# Editing a nanobody against a ricin B lectin domain

The target is a ricin B lectin domain-containing protein from Streptosporangiales.

Target sequence: MRLCTTLRTTARAAASCAVTAIALTALSAPSAVADTGPPHGGGHGGGHDGGHDGGIVEIQTHADKCFDVAGISAEDRAPIIQFGCDEEVHQRFKIRRLPDGSVAIQTFSGKCLDILHGSPDDGAPLVQFRCHLNPNQRFRFAPASRGRVEIRTLAGKCLDVRGGSLDDGTPIVQFRCHGGANQRFHLASEPWSGM

Starting nanobody, numbered sequentially along the chain: EVQLVESGGGVVQPGGSLRLSCAASGSISSFNQVAWYRQAPGKQRELVALIRSSGGTYSADSVKGRFTISRVNAKDTVYLQMNSLRPEDTALYYCYMARVVGRDVDTYWGQGTLVTVSS

Here is the predicted structure of the unmutated complex.
């Protein structure tokens, strides 16, 4: 009883040894690293052509739809979904290059795209969250076919339109990279119309 | 200021149906997104369903196929038809509307209507 129960309880506490995550967040918060990264790795739209550093983009999916902050929400944990492109603020993202060569991707509310709970697992949701720039808010662009990019997570996985669906409202998740069309995105530079 | 007032909550048995209404004090035709959220005790508020001015919709996986959002702009009213209710649908349900004004987003929340699903 006590050994088995205690071990299971300690194993959950040790598995929630997000002490690793806490220690990683406290010690490895690389916000102090400046000016070290190359431009976003895709290079597709070309440096200043697309306005990558500080520029505003739509992130277009294989379904010819856009990443979308659901509900036009300004709250933490609002899901990122694919939805028909409408040229509104909740489908526009600011790419912020970080010194280690990764990027943060900022939403209209000033929050960051975030792999929920820092999970390394397939299916972990992409959300917006208060920017802390820990590893679960850092992404890398990798070139893919036809001028598209993969968006790689710290876990070495890819952002993914769940199930390859073409439907509005489909969540964007983290998933093992497999090269499928639902993991290849176009970063379209969109001048802010101010409307 | 637009005010949102929810109604239609109540106590219902599992498998039952309810229709929530959200009446706005002004025109809703200008709102880009209209939605229902819910918050169960001890949980964070979650998006249940939304409908955009273009007619496109989204529903959370937990309610897909059971809940249907609609809007009737002529009545300045939003509805949530809730079918096949389950105990886990018990929550305070909030009406939500958002619109883009220039670079700003105006957001409005109702005070909520309680839905209890219990036998």
């Amino acid at each position: 009883m006590r050994l088995c129960t205690t071990l299971r309880t300690t194993a959950r506490a040790a598995a929630s040894c997000a002490v690793t995550a806490i220690a990683l967040t406290a010690l490895s918060a690389p916000s102090a690293v400046a000016d070290t990264g190359p431009p976003h790795g895709g290079g597709h739209g070309g440096g200043h052509d697309g306005g990558h550093d500080g520029g505003i983009v739509e992130i277009q999916t294989h379904a010819d739809k856009c990443f979308d902050v659901a509900g036009i929400s300004a709250e933490d944990r609002a899901p990122i979904i694919q939805f028909g492109c409408d040229e509104e603020v909740h489908q526009r993202f600011k790419i912020r290059r970080l010194p280690d060569g990764s990027v943060a991707i900022q939403t209209f509310s000033g929050k960051c795209l975030d792999i929920l709970h820092g999970s390394p697992d397939d299916g972990a949701p992409l959300v917006q969250f208060r920017c802390h720039l820990n590893p679960n808010q850092r992404f890398r662009f990798a070139p893919a076919s036809r001028g598209r990019v993969e968006i790689r997570t710290l876990a070495g996985k890819c952002l993914d339109v769940r199930g390859g669906s073409l439907d509005d409202g489909t969540p964007i998740v983290q998933f093992r990279c497999h090269g499928g069309a639902n993991q290849r995105f176009h970063l379209a530079s969109e001048p802010w119309s101010g409307m | 200021e637009v005010q949102l007032v929810e109604s239609g909550g109540g106590v219902v048995q599992p498998g039952g149906s309810l229709r929530l209404s959200c009446a706005a004090s002004g025109s809703i035709s200008s709102f880009n997104q209209v939605a229902w959220y819910r918050q169960a005790p001890g949980k964070q508020r979650e998006l249940v369903a939304l409908i955009r001015s273009s007619g496109g919709t989204y529903s959370a996986d937990s309610v897909k196929g059971r809940f249907t959002i609609s809007r009737v702009n002529a009545k300045d009213t939003v509805y949530l038809q809730m079918n096949s209710l389950r105990p886990e649908d018990t929550a305070l349900y909030y009406c939500y509307m958002a619109r883009v004004v220039g670079r700003d987003v105006d957001t409005y929340w109702g005070q909520g209507t309680l839905v209890t699903v219990s036998s």

All structures and binding effects here are computed estimates, untested by experiment.

## 1. L50→S

Binder L50, in CDR2, packs against target A70. The L50→S mutant is predicted to behave as an improved binder and becomes the template.

Serine only grazes target G71. Binder Y37 gains a hydrogen bond to target S73 and binder Y58 now contacts A70, while binder Q33 and Y96 lose their bonds to the G71 backbone. Removing a branched side chain may let the neighbors settle more comfortably.

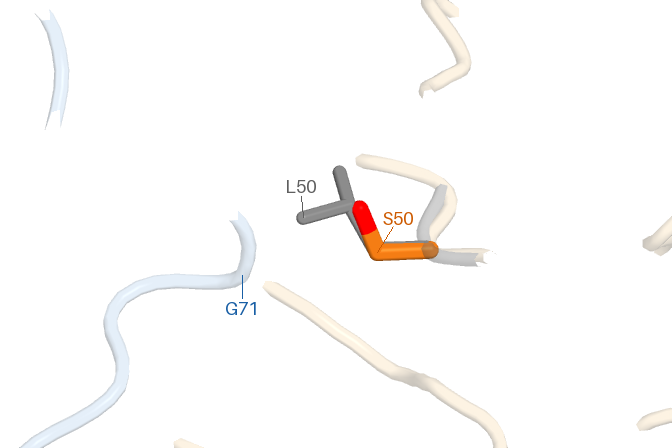
L50→S beside target G71, with the old side chain gray, the new one orange and the target blue. In every panel, a dashed line is a polar contact in that particular model; the text counts only contacts that most of the models share.

## 2. S50→I

The template's S50 lightly touches target G71. Should the binder carry S50→I, its predicted affinity falls steeply.

No reliable bound arrangement emerges. Isoleucine branches right next to the backbone and may crowd the site. Serine stays.

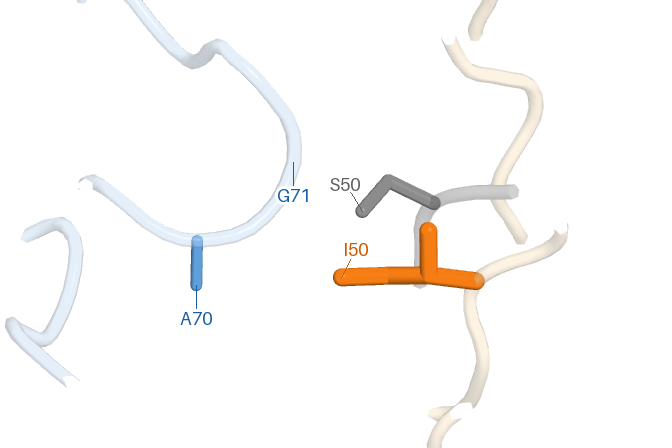
S50→I near target A70 and G71.

## 3. S50→Y and R52→D

Both edits lie in CDR2. Binder S50 grazes target G71, while binder R52 forms salt bridges with target D68 and D86, packs against F83 and hydrogen-bonds to H90. In silico, the mutant's affinity declines sharply relative to the template.

The model cannot place it with confidence. Aspartate would face two like charges and tyrosine may be too bulky, but their effects cannot be separated. Neither is kept.

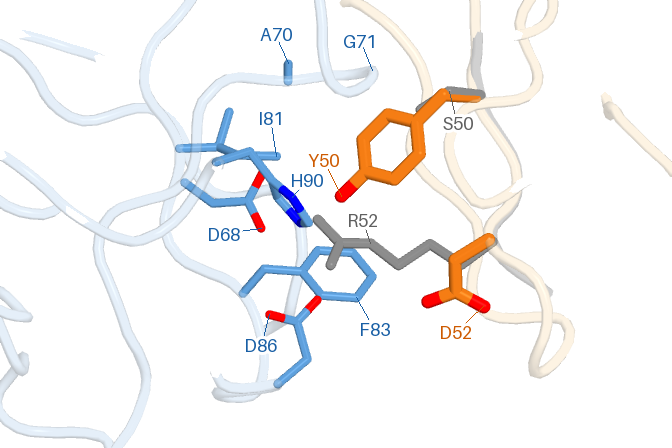
S50→Y and R52→D among target D68, A70, F83, D86 and H90.

## 4. R52→I

This edit changes only binder R52, the partner of target D68, D86, F83 and H90. Following R52→I, predicted affinity decreases greatly against the template.

The binding mode becomes uncertain. Isoleucine offers a hydrophobic surface but no salt bridge or side-chain hydrogen bond, so arginine's reach and charged tip probably matter. R52 remains.

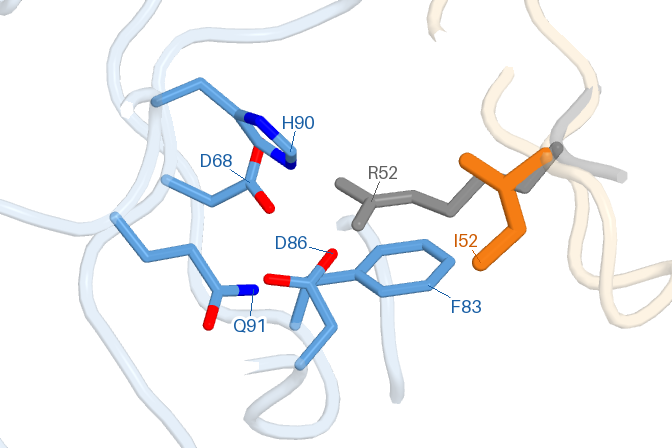
R52→I facing target D68, F83, D86 and H90.

## 5. R103→F

Binder R103, in CDR3, makes only glancing contact with target V89. For the R103→F mutant, computed affinity is lower than the template's.

There is no dependable model of the complex, and so faint an original contact does little to explain the loss. The template is unchanged.

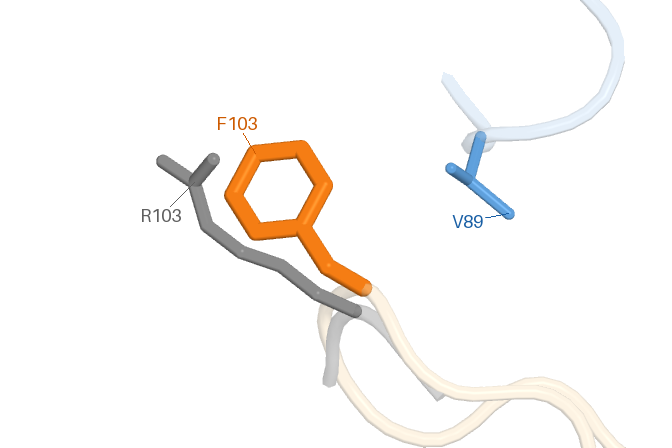
R103→F near target V89.

## 6. S50→M

Binder S50 still has just its light contact with target G71. The prediction for S50→M is an improvement, and this mutant becomes the template.

Methionine packs against target A70 and F83, and the binder shifts. Binder R52 gains contact with target I72 but loses its D86 salt bridge, and binder Y58 leaves A70. Being unbranched and flexible, methionine may reach this hydrophobic patch without the crowding suspected for leucine and isoleucine.

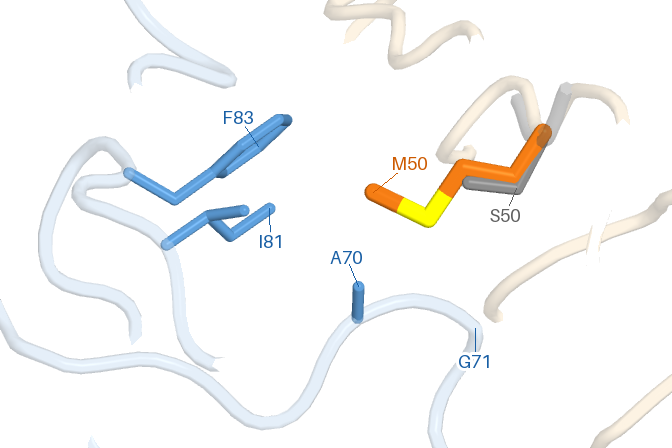
S50→M beside target A70, G71, I81 and F83.

## 7. T57→M and R103→F

Binder T57, in CDR2, skims target F83, D168 and G169. Binder R103 now rests against target G194. The double mutant is predicted to behave as a better binder, and both edits enter the template.

M57 skims the same three residues. F103 packs against target V89, and binder V100 gains contact with target E88. Hydrophobic packing by CDR3 may help, although this mutant cannot apportion the credit. Since R103→F alone lost ground in mutant 5, its effect seems to depend on the surrounding sequence.

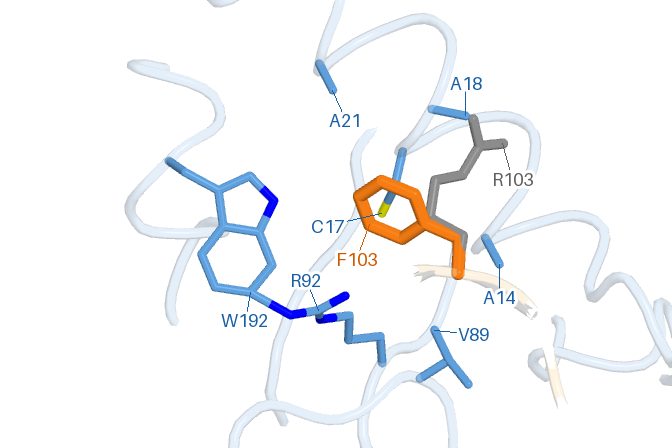
R103→F with nearby target residues, including V89, R92 and W192.

## 8. M50→H

Binder M50 lies against target A70 and F83. Should the binder carry M50→H, its affinity is expected to fall.

Histidine keeps both contacts, adds G71 and hydrogen-bonds to that residue's backbone, while binder V100 loses target E88. A rigid polar ring may suit the patch less well than a flexible chain, despite the extra bond. Methionine stays.

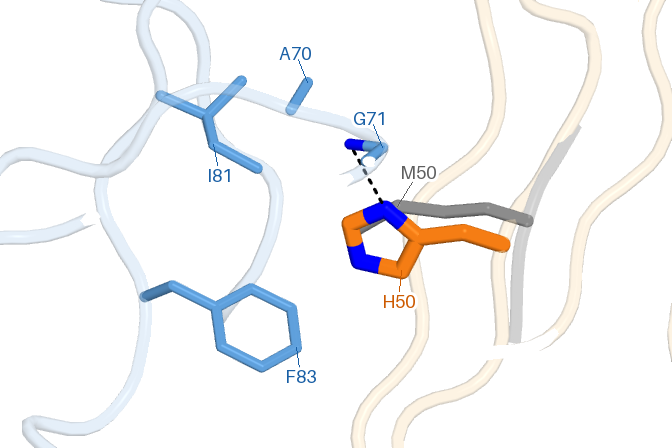
M50→H against target A70, G71 and F83.

## 9. G56→V

Binder G56, in CDR2, is at the edge of contact with target F83 and D168. In silico, the G56→V mutant's affinity drops far below the template's.

No convincing complex is obtained. Glycine permits backbone angles and close approaches that valine does not, and the loop may need either. G56 is retained.

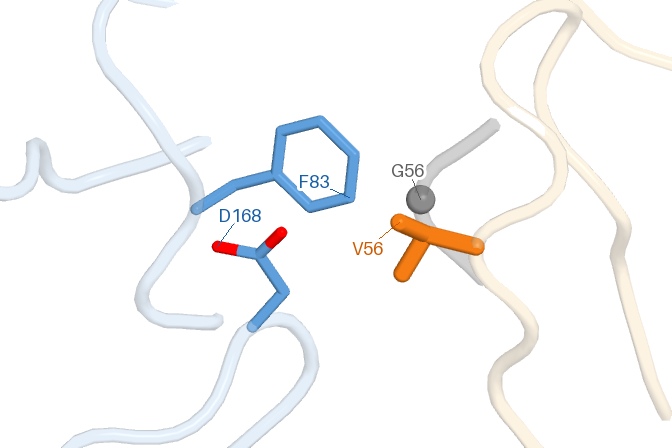
G56→V near target F83 and D168.

## 10. G102→I and D106→N

In CDR3, binder G102 brushes target V89, and binder D106 forms a salt bridge with target R8. Following these two edits, modeled affinity decreases steeply from the template's.

The mutant has no trustworthy placement. Isoleucine could stiffen the loop, and neutral asparagine cannot form the salt bridge. Either or both may be responsible, and neither goes forward.

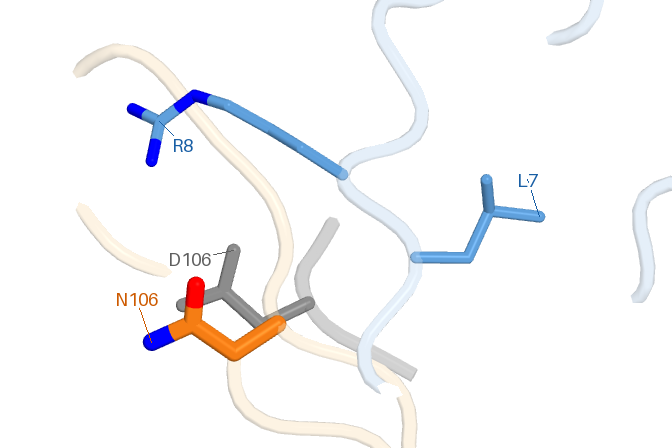
D106→N beside target L7 and R8.

## 11. M57→T

Binder M57 lightly touches target F83, D168 and G169, and this edit restores the original threonine. Computed affinity is similar to the template's, so M57 stays.

Threonine makes the same faint contacts, though the binder shifts and its F103 picks up target W192. This mutant differs from mutant 6 only by R103→F, which suggests that phenylalanine supplied most of the gain in mutant 7.

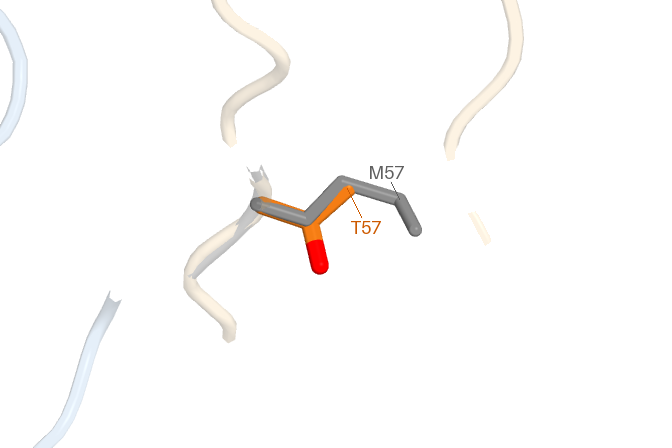
M57→T, with no target residue near enough to be drawn.

## 12. T107→D

Binder T107, in CDR3, just reaches target T9. The prediction for T107→D is a neutral change, and the template keeps threonine.

Aspartate hydrogen-bonds to T9. The new bond may merely repay the cost of taking the charged group partly out of water.

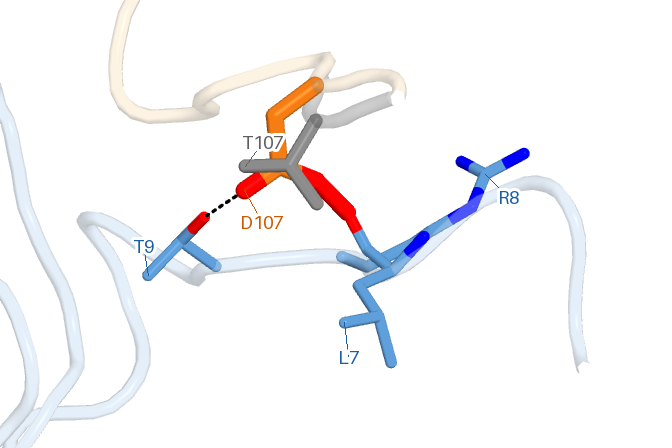
T107→D near target L7, R8 and T9.

## 13. N32→L and V100→K

Binder N32, in CDR1, grazes target I72 and E88, while binder V100, in CDR3, packs against both. The double mutant is predicted to behave as a compromised binder, and neither edit is kept.

L32 packs against both residues. K100 forms a salt bridge with E88 but gives up I72, and binder Y37 bonds to the target's G71 backbone. Binder M50 loses target A70, and binder F103 loses target V89. The lost hydrophobic packing may outweigh the gains, but neither edit can be singled out.

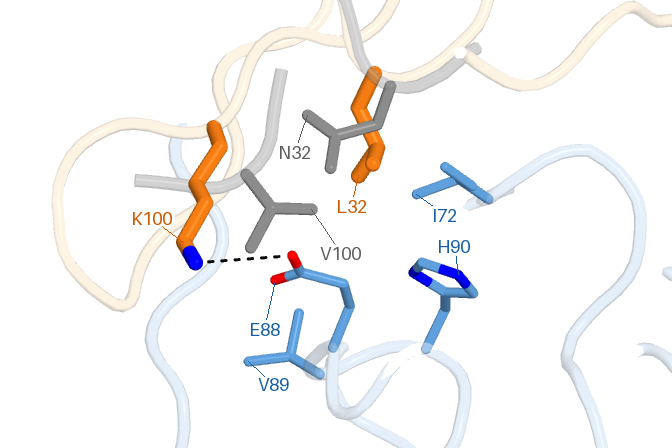
N32→L and V100→K around target I72, E88, V89 and H90.

## 14. Y96→N

Binder Y96, at the base of CDR3, hydrogen-bonds to the backbone of target I72. Should the binder carry Y96→N, its predicted affinity rises, making this the new template.

Asparagine has no consistent contact with the target, so the contacts do not explain the gain. The tyrosine's hydrogen bond appears dispensable.

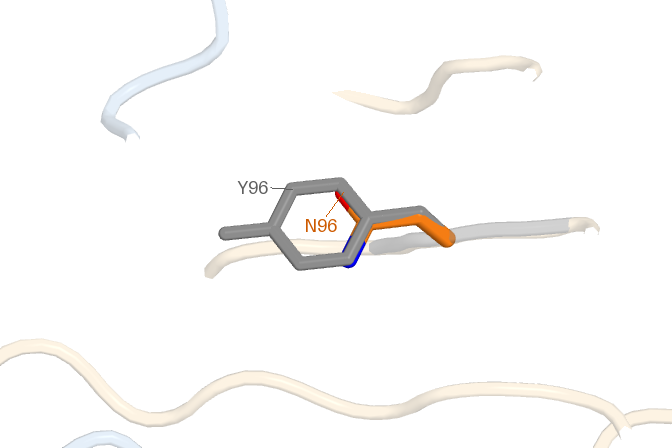
Y96→N, with no target residue near enough to be drawn.

## 15. Y58→W

Binder Y58, in CDR2, packs against target P79, I81 and G169. In silico, the Y58→W mutant's affinity declines relative to the template.

Tryptophan keeps all three contacts and bonds to the G169 backbone, while binder Y37 bonds to target S73. These additions do not account for the decline, though the larger ring may fit less comfortably. Tyrosine stays.

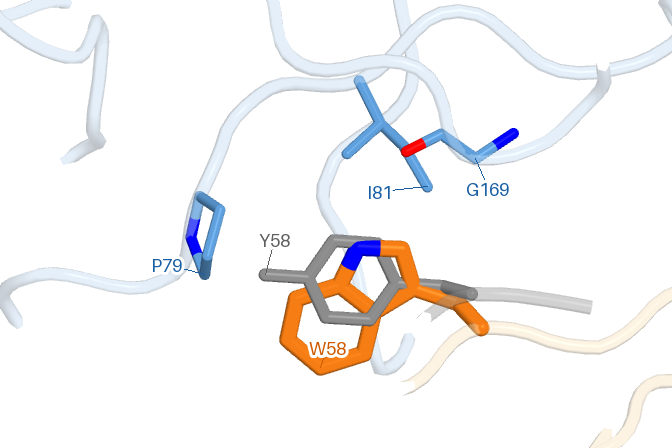
Y58→W against target P79, I81 and G169.

## 16. R52→L and V105→I

Binder R52 pairs with target D68, hydrogen-bonds to H90 and packs against I72 and F83. Binder V105, in CDR3, rests on target I72 and F108. Following both edits, predicted affinity decreases greatly, and the template stands.

The bound arrangement is unresolved. Losing arginine is the likelier cause, given the effect of R52→I in mutant 4, but V105→I is not tested alone.

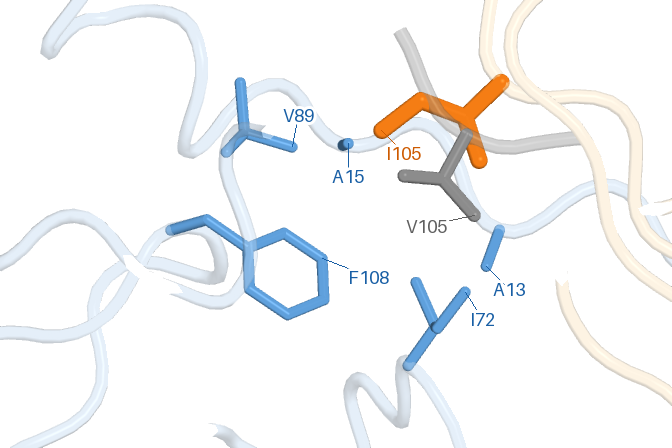
V105→I near target I72, V89 and F108.

## 17. D104→N

Binder D104, in CDR3, has no lasting contact with the target. For the D104→N mutant, computed affinity is about the same as the template's, and aspartate stays.

Asparagine packs against target T10, and binder Q111 against target C4. Neither these contacts near the target's N-terminus nor the lost charge seems to matter much.

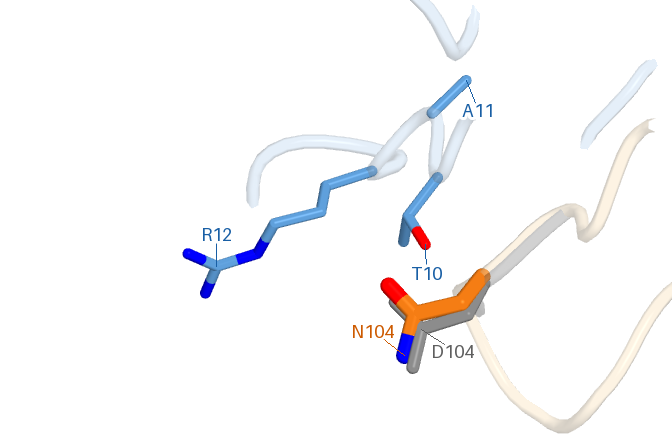
D104→N near target T10, A11 and R12.

## 18. F103→L

In the current template, binder F103 packs against target M195. The prediction for F103→L is a neutral change, so phenylalanine remains.

Leucine only brushes target A11, R12, V89, S193 and G194, while binder T107 gains a backbone-to-backbone hydrogen bond with target T9. Position 103 changes partners from model to model, which suggests a loose site that accepts either hydrophobic residue.

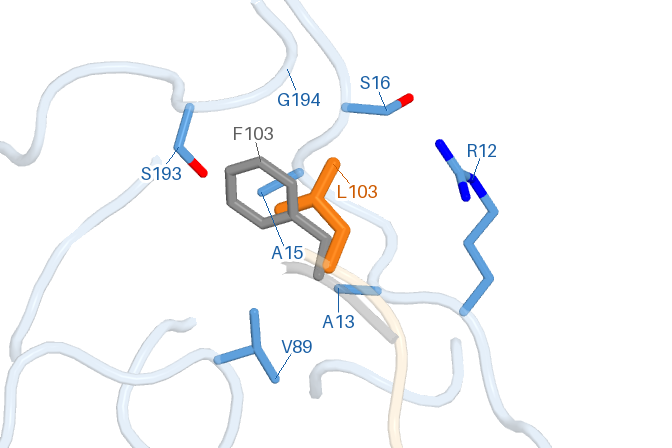
F103→L among target residues including R12, V89, S193 and G194.

## What the target wants from a binder

The best design is mutant 14, which carries L50→M, T57→M, Y96→N and R103→F. It is predicted to bind far better than the starting nanobody, and its interface is modeled with confidence.

Final sequence: EVQLVESGGGVVQPGGSLRLSCAASGSISSFNQVAWYRQAPGKQRELVAMIRSSGGMYSADSVKGRFTISRVNAKDTVYLQMNSLRPEDTALYYCNMARVVGFDVDTYWGQGTLVTVSS

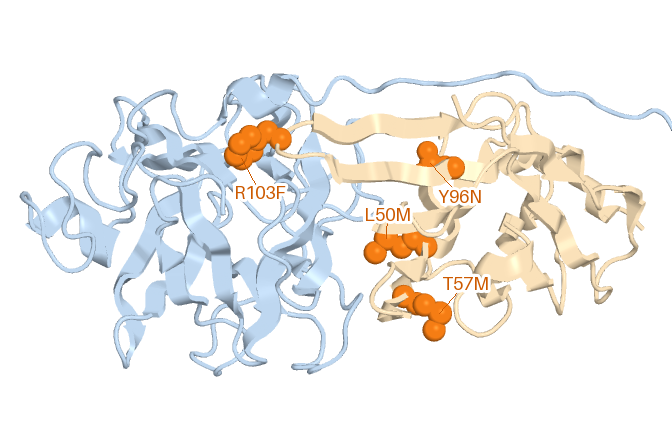
The final complex, with the target pale blue, the binder pale orange and the changed side chains as orange spheres.

In CDR2, the predictions favor arginine at binder position 52, where it pairs with target D68, bonds to H90 and lies against I72 and F83. Every mutant lacking it fares far worse. Position 50 does best with flexible, unbranched methionine over target A70 and F83. Position 56 favors glycine over valine, and position 58 favors tyrosine over tryptophan against target P79, I81 and G169.

Target I72 is a hydrophobic hub, also contacted by binder Q33, A98, V100 and V105. In the framework, binder L47 covers target A70, Q44 bonds to target R77, and R45 and D61 form salt bridges with target E75 and R162. Apart from V100 and V105, each changed only in a pair, these positions are untested.

The predictions also favor asparagine over tyrosine at binder position 96 and, with M50 present, phenylalanine or leucine at 103. Positions 57, 104 and 107 tolerate the alternatives tried. The models argue against removing R52, placing isoleucine or histidine at 50, or combining G102→I with D106→N or N32→L with V100→K. An added hydrogen bond or salt bridge is no assurance of stronger predicted binding, as several mutants gain one and still lose ground.